Scientist: The target is an IPT/TIG domain-containing protein from Gemmatimonadota: MRRLALCAVLLAGCGGGPTPPPSTPGDLLVTYSPGNFEAGALLLTITGGKVDNVSAVGAQQVTFTGTVPGTIRVLVIGAIVSGDLIRIRVPDLSLSADYQVRIDQVADKNTFSLIDPAGYATAVHR

The starting nanobody, numbered sequentially, is: DVQLQASGGGSVQAGGSLRLSCVASQNILDFFFMGWYRQVPGSQRERVALIFLLGLSQAGSVEGRFTISRDNAKNSIYLQMNNLKPEDSAVYYCRAISDGDYWGQGTQVTVSS

Predicted starting complex, target first:
Amino acid sequence: MRRLALCAVLLAGCGGGPTPPPSTPGDLLVTYSPGNFEAGALLLTITGGKVDNVSAVGAQQVTFTGTVPGTIRVLVIGAIVSGDLIRIRVPDLSLSADYQVRIDQVADKNTFSLIDPAGYATAVHR
Amino acid sequence: DVQLQASGGGSVQAGGSLRLSCVASQNILDFFFMGWYRQVPGSQRERVALIFLLGLSQAGSVEGRFTISRDNAKNSIYLQMNNLKPEDSAVYYCRAISDGDYWGQGTQVTVSS
């Protein structure tokens, strides 16, 4: 039953056509693949849909900002290693395939010099 | 193409305070981060404090005597230095990471005993 539950018993009394299906909120995992040098900070952009929250999977500090749909910037600070990096709370998991995460900038763990982000990657998983 | 102007150095007695300022030639809201470094003659520059510029936060904490902060409207960051010691004497440099890695000219801090 696709989210007509409150009206299903009272269809004659509800007075309308079908309601939209309810969204299923949930978390997307973002995995990180480093390049040749260990990172101390990452600047990321999330696109593809509304983001309700961003949090660290590990001990790294995570801050995010953005009020424009499809443009959320994320800062990750700490010892950033291969594997699960952040969780993205989204309002509708059925739209998970629309989300993308781009690495904009990488700073070296020790010197905090810019590293060319080529060879560094993220992937989004349900 | 980012230019940084550091100021606010000077001479102070041990135990005193100074506030350094660094003005960027561009809007710092889009920068990755900025920071303060210092150099004593004959040594390499050492990192003093960093501030990551994502969001609207106005302050960062780096060490117990020094506090880094920002004013986005003035495209500026600051270093508040309290309880200064003679070993804090150095040239202090502002650094910015945006589309590249940029340095200011520096400002001299001299702490007398």
């Amino acid at each position: 039953m696709r989210r007509l539950a409150l009206c299903a018993v009272l269809l004659a009394g509800c007075g309308g056509g079908p309601t939209p299906p309810p969204s299923t909120p949930g978390d997307l995992l973002v995995t990180y693949s480093p390049g040749n040098f260990e990172a101390g900070a990452l600047l990321l952009t999330i696109t593809g849909g509304k983001v309700d929250n961003v949090s660290a999977v590990g001990a790294q500090q995570v801050t995010f900002t953005g009020t424009v749909p499809g443009t959320i910037r994320v800062l990750v600070i700490g010892a950033i290693v291969s594997g699960d990096l952040i969780r993205i709370r989204v309002p509708d998991l059925s739209l998970s395939a629309d989300y993308q995460v781009r690495i904009d900038q990488v700073a070296d763990k020790n010197t905090f010099s810019l590293i060319d982000p080529a060879g560094y990657a993220t992937a989004v998983h349900r | 193409d980012v230019q940084l102007q550091a100021s606010g150095g000077g001479s102070v007695q041990a135990g005193g305070s100074l506030r350094l300022s660094c003005v960027a030639s561009q809007n710092i809201l889009d920068f990755f981060f900025m920071g303060w470094y210092r150099q004593v003659p004959g040594s390499q520059r050492e990192r003093v404090a960093l501030i990551f510029l994502l969001g609207l936060s106005q302050a960062g904490s780096v060490e117990g005597r020094f506090t880094i902060s920002r004013d986005n409207a003035k495209n500026s960051i600051y270093l508040q230095m309290n309880n200064l010691k003679p070993e804090d004497s150095a040239v202090y440099y502002c650094r910015a990471i945006s589309d590249g890695d940029y340095w200011g000219q520096g400002t001299q801090v001299t702490v007398s005993s």

Colleague: Every structure and change in binding here is predicted, not measured.

Scientist: What does the first step, F33M/L54V, do?

Colleague: It is a much poorer predicted binder, with no reliable pose. Originally, F33 in CDR1 rests on the target's A107 and F112, and L54 in CDR2 on its T65, R73, V74 and L75. Losing an aromatic ring and shortening the leucine may weaken both patches.

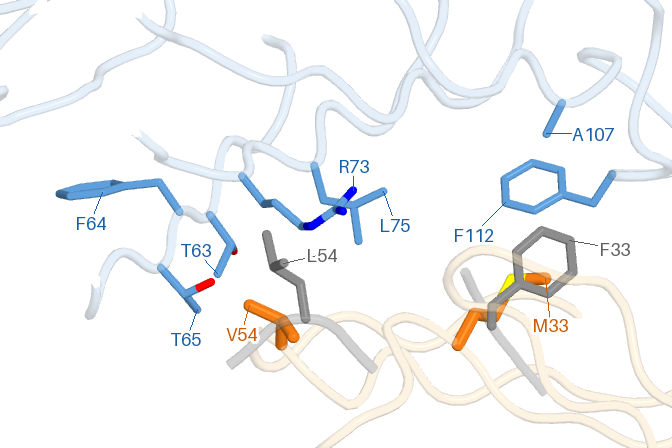
L54V and F33M near target T65, L75 and F112, with old side chains gray, new ones orange and target residues blue. Here and below, any dashes link polar atoms that lie close in one sampled model; a bond that most other predictions lack is treated as absent in the text.

Scientist: And L29S/L53E/S57T?

Colleague: A predicted gain, and this becomes the parent. In CDR2, L53 has no lasting contact, whereas E53 forms a salt bridge with the target's R73, a plausible benefit. T57 grazes target Q61, and L56 now settles on target T63 and L75. Position 29 in CDR1 stays out of contact.

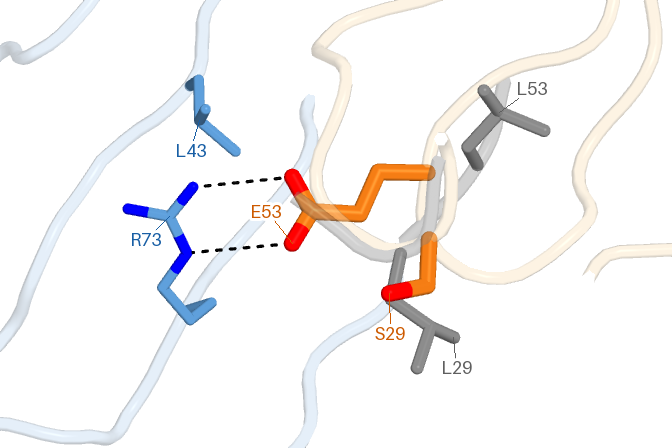
L53E and L29S, with target L43 and R73.

Scientist: What about D99S/D101S in CDR3?

Colleague: That is computed to be strongly unfavorable. D99 only brushes the target's Q105 and L114, and D101 its S113 and L114. The serines keep just a touch of L114, and the binder's F32 loses target V106. Such light contacts hardly explain so large a drop.

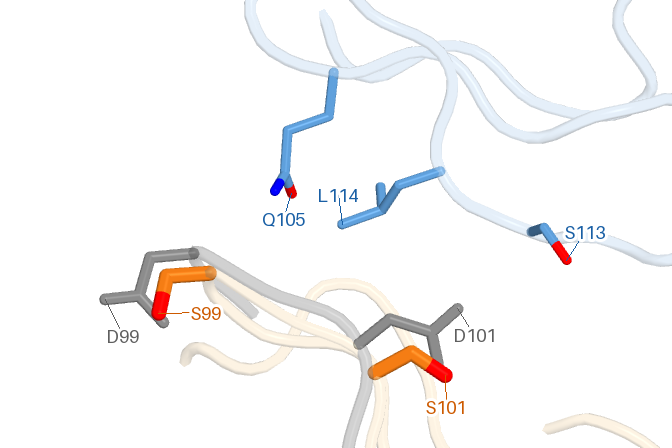
D99S and D101S, with target Q105, S113 and L114.

Scientist: Suppose D99S comes with L56T instead?

Colleague: A predicted loss. T56 gives up leucine's packing on the target's T63, L75 and I77 and makes a backbone hydrogen bond to its Q61. The binder's F32 and F33 also lose some packing, so the cost could lie in several places.

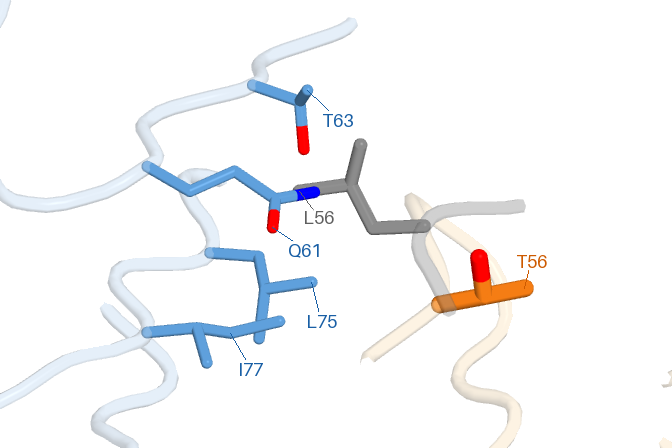
L56T, with target Q61, T63, L75 and I77.

Scientist: How does F33L/Q58Y/G100R fare?

Colleague: It is a far poorer predicted binder. L33 keeps the target's F112 but loses A107. Y58 in CDR2 and R100 in CDR3 lose their predecessors' faint contacts, and the binder's F32 leaves target A41, L42 and V106. Replacing glycine may restrict the loop's shape.

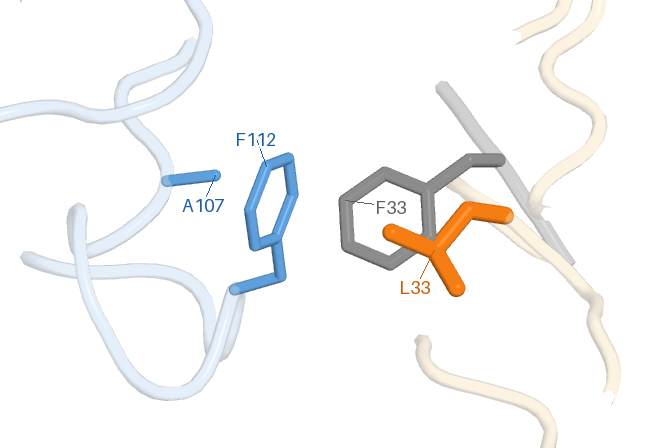
F33L, with target A107 and F112.

Scientist: And F33L/Q58Y/I97V?

Colleague: This is computed to be favorable and becomes the parent. V97 in CDR3 lies against the target's L114, as isoleucine does. The binder's F32 sheds some packing, but its L54 and L56 gain backbone hydrogen bonds to target T63 and Q61. With F33L/Q58Y common to both steps, the contrast comes from keeping G100, introducing V97, or both.

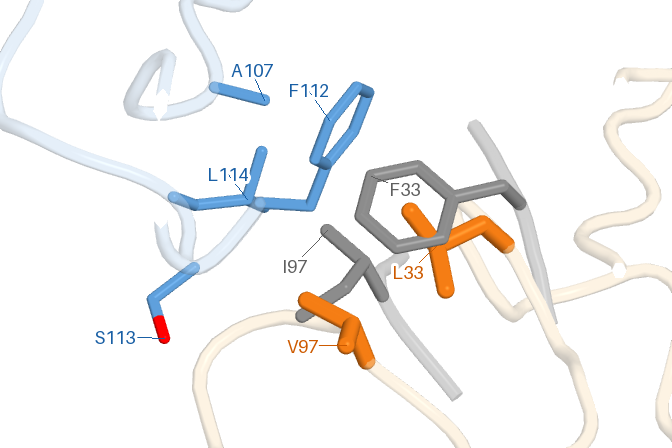
I97V and F33L, with target A107, F112, S113 and L114.

Scientist: What happens with R95P/V97N/D101W, all in CDR3?

Colleague: A large predicted loss, without a dependable pose. In the parent, R95 hydrogen-bonds to the target's T111 backbone and S113, and D101 also bonds to S113. Proline cannot supply arginine's bonds, tryptophan replaces a carboxylate with bulk, and asparagine is a polar partner for target L114. Any could contribute.

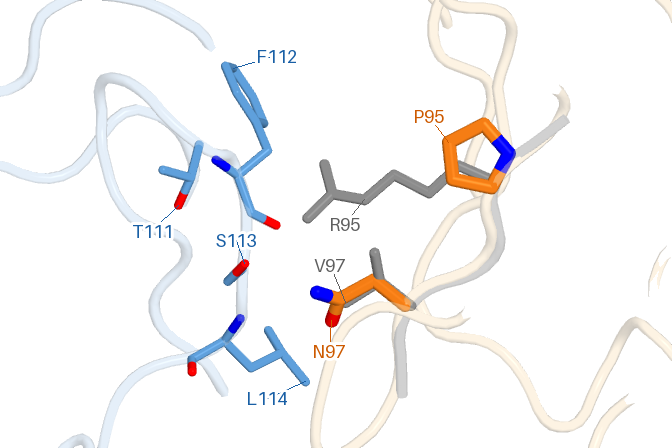
V97N and R95P laid onto the parent's pose, with target T111 through L114.

Scientist: And F32L/R95L?

Colleague: Strongly unfavorable in the prediction, which finds no convincing placement. The parent's F32, in CDR1, spans the target's Q105, A107 and L114. Leucine probably covers that surface less well, and at 95 it has no side-chain hydrogen bonds to offer.

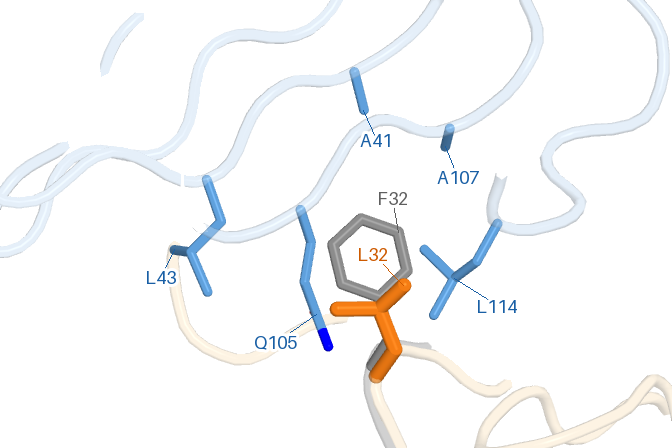
F32L laid onto the parent's pose, with target Q105, A107 and L114.

Scientist: What does E53P/V97A/D99R give?

Colleague: A much poorer predicted binder. P53 loses the salt bridge to the target's R73. A97 still reaches target L114, and R99 finds no steady partner. The binder's L33 leaves target F112, while its R95 trades T111 and S113 for the F112 backbone, suggesting a shifted fit.

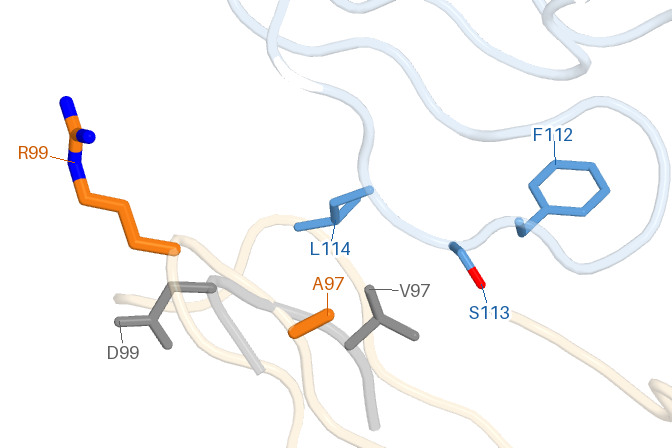
V97A and D99R, with target F112, S113 and L114.

Scientist: How about F32L/L56F/S98V?

Colleague: The predicted loss is large, and the pose is uncertain. The parent's L56 bonds through its backbone, and S98 in CDR3 only skims the target's L114. Removing the F32 ring is again a suspect, though the added bulk at 56 or 98 could also interfere.

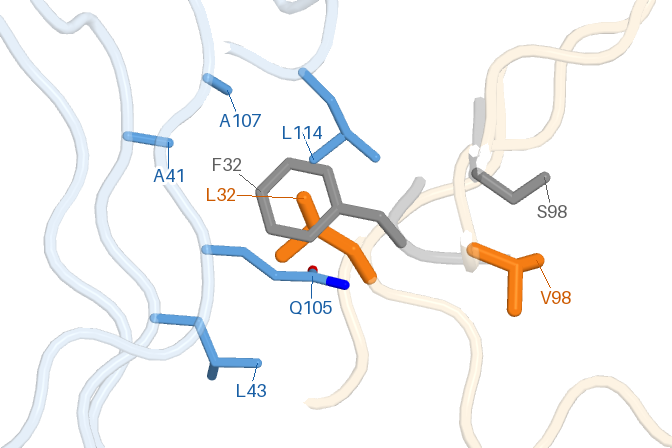
F32L and S98V, with target Q105, A107 and L114.

Scientist: And L33F/E53I/S98N?

Colleague: It is computed to be very unfavorable. F33 meets the target's F112 as leucine does, and N98 adds a backbone hydrogen bond to its Q105. However, uncharged I53 cannot form the salt bridge to target R73, and the binder's D101 loses target S113. The new bond apparently does not compensate.

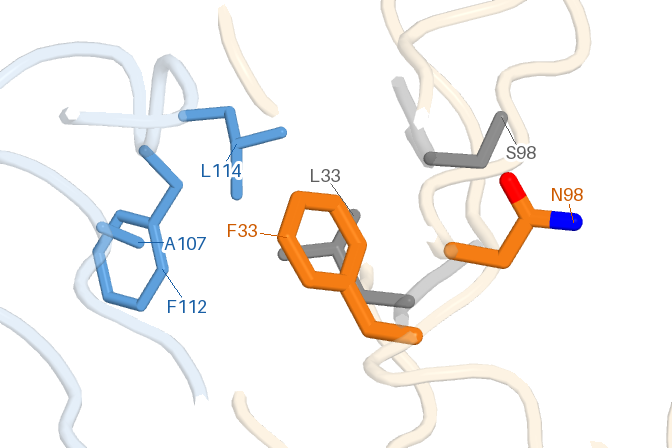
L33F and S98N, with target A107, F112 and L114.

Scientist: What comes of L33K/T57N/V97W?

Colleague: A far poorer predicted binder, with no trustworthy pose. Lysine would bring charge beside the target's F112, and tryptophan may crowd its L114. The parent's T57 both hydrogen-bonds to target Q61 and packs on I77, a dual role asparagine may fill poorly.

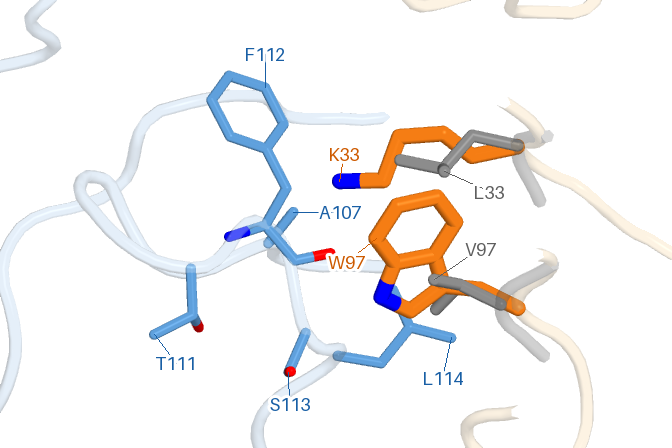
L33K and V97W laid onto the parent's pose, with target F112 and L114.

Scientist: And F32Y/F52V/L56F?

Colleague: A heavy predicted loss, with no settled placement. The parent's F52, in CDR2, covers the target's hydrophobic A41, L75, I77 and F112, which valine is probably too short to span. The hydroxyl added at 32 and the ring at 56 cannot be judged separately.

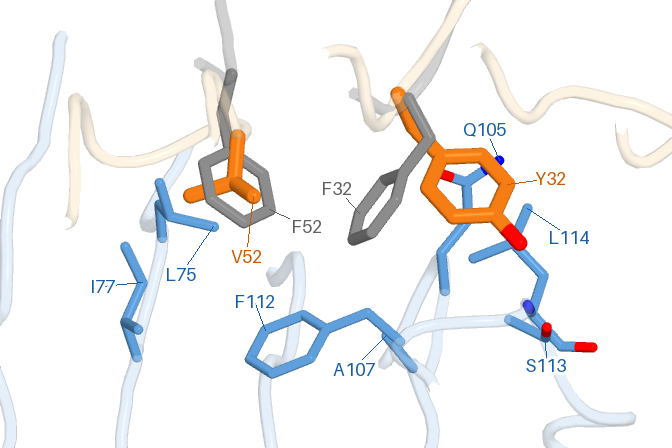
F32Y and F52V laid onto the parent's pose, with target L75, I77, Q105 and F112.

Scientist: What does L54F/D101S do?

Colleague: It is a better predicted binder and becomes the parent. F54 keeps leucine's contacts and its backbone bond to the target's T63, and adds packing on L43, T63 and F64. The larger ring plausibly covers these strands more fully. S101 gives up the hydrogen bond to target S113.

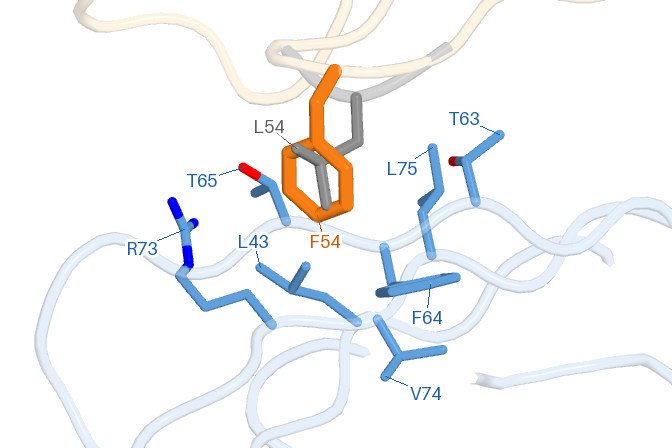
L54F, with target L43, T63, F64, T65, R73, V74 and L75.

Scientist: And L33F/L50P/F54P?

Colleague: That is computed to be strongly unfavorable, and no reliable pose emerges. The parent's L33 and L50, the latter in CDR2, both lean on the target's F112. The prolines remove L50's side chain and F54's broad ring, and may also distort the CDR2 backbone.

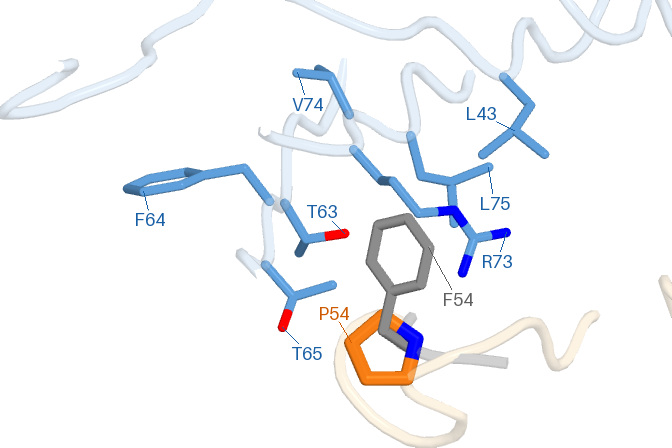
F54P laid onto the parent's pose, with target L43, T63, F64 and L75.

Scientist: What about E53I/L56T/D99R?

Colleague: A predicted loss. I53 merely brushes the target's L43 and R73, so the salt bridge is gone, and the binder's F54 loses its backbone bond to target T63. T56 keeps the backbone bond to target Q61, while R99 grazes L114.

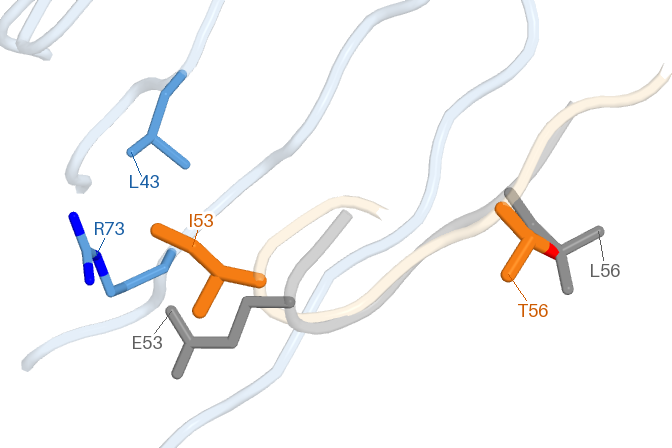
L56T and E53I, with target L43 and R73.

Scientist: And L56T/D99R/S101D?

Colleague: Predicted binding is essentially unchanged, so the parent stays. T56 and R99 behave as before, and D101 regains its hydrogen bond to the target's S113. This points toward E53I as the previous step's problem, and F54 as the source of the earlier gain, though neither is isolated.

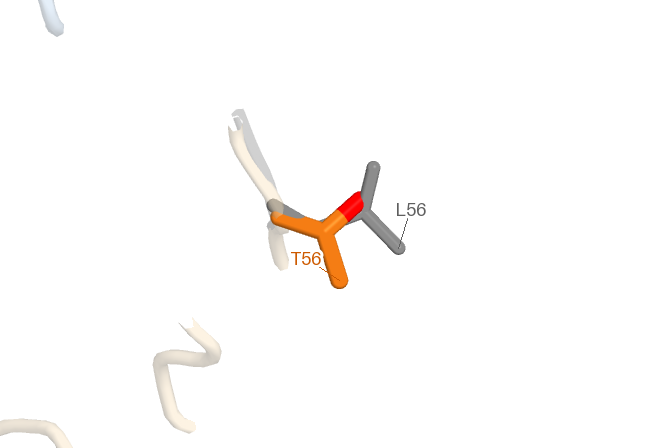
L56T, with no target residue close enough to draw.

Scientist: Which design is best overall?

Colleague: The one carrying L29S/F33L/L53E/L54F/S57T/Q58Y/I97V/D101S, a far better predicted binder than the start, with a confidently modelled interface: DVQLQASGGGSVQAGGSLRLSCVASQNISDFFLMGWYRQVPGSQRERVALIFEFGLTYAGSVEGRFTISRDNAKNSIYLQMNNLKPEDSAVYYCRAVSDGSYWGQGTQVTVSS

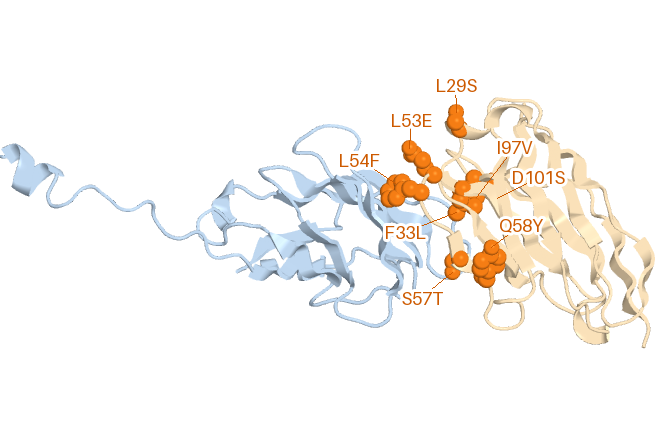
The final complex, target pale blue and binder pale orange, with side chains that differ from the start as orange spheres.

Scientist: So what does this target want from a binder?

Colleague: The predictions favor broad hydrophobic packing supported by well-placed polar groups. On the binder, that means phenylalanine at 32, 52 and 54, covering the target's strands around A107, I77 and L75. The binder's L33, L50 and framework R47 surround target F112, and a modest aliphatic residue such as valine suits 97.

For polar contacts, they favor the binder's E53 opposite target R73, T57 beside Q61, and R95 reaching T111 and S113, with CDR2 backbone bonds to Q61 and T63. Binder positions 56, 99 and 101 allow some variation, depending on their neighbors.

They disfavor combinations that shrink those phenylalanines, remove E53 or R95, put prolines in the binding loops, or introduce charge at 33 or great bulk at 97 or 100. Since every step combines mutations, these preferences remain inferences.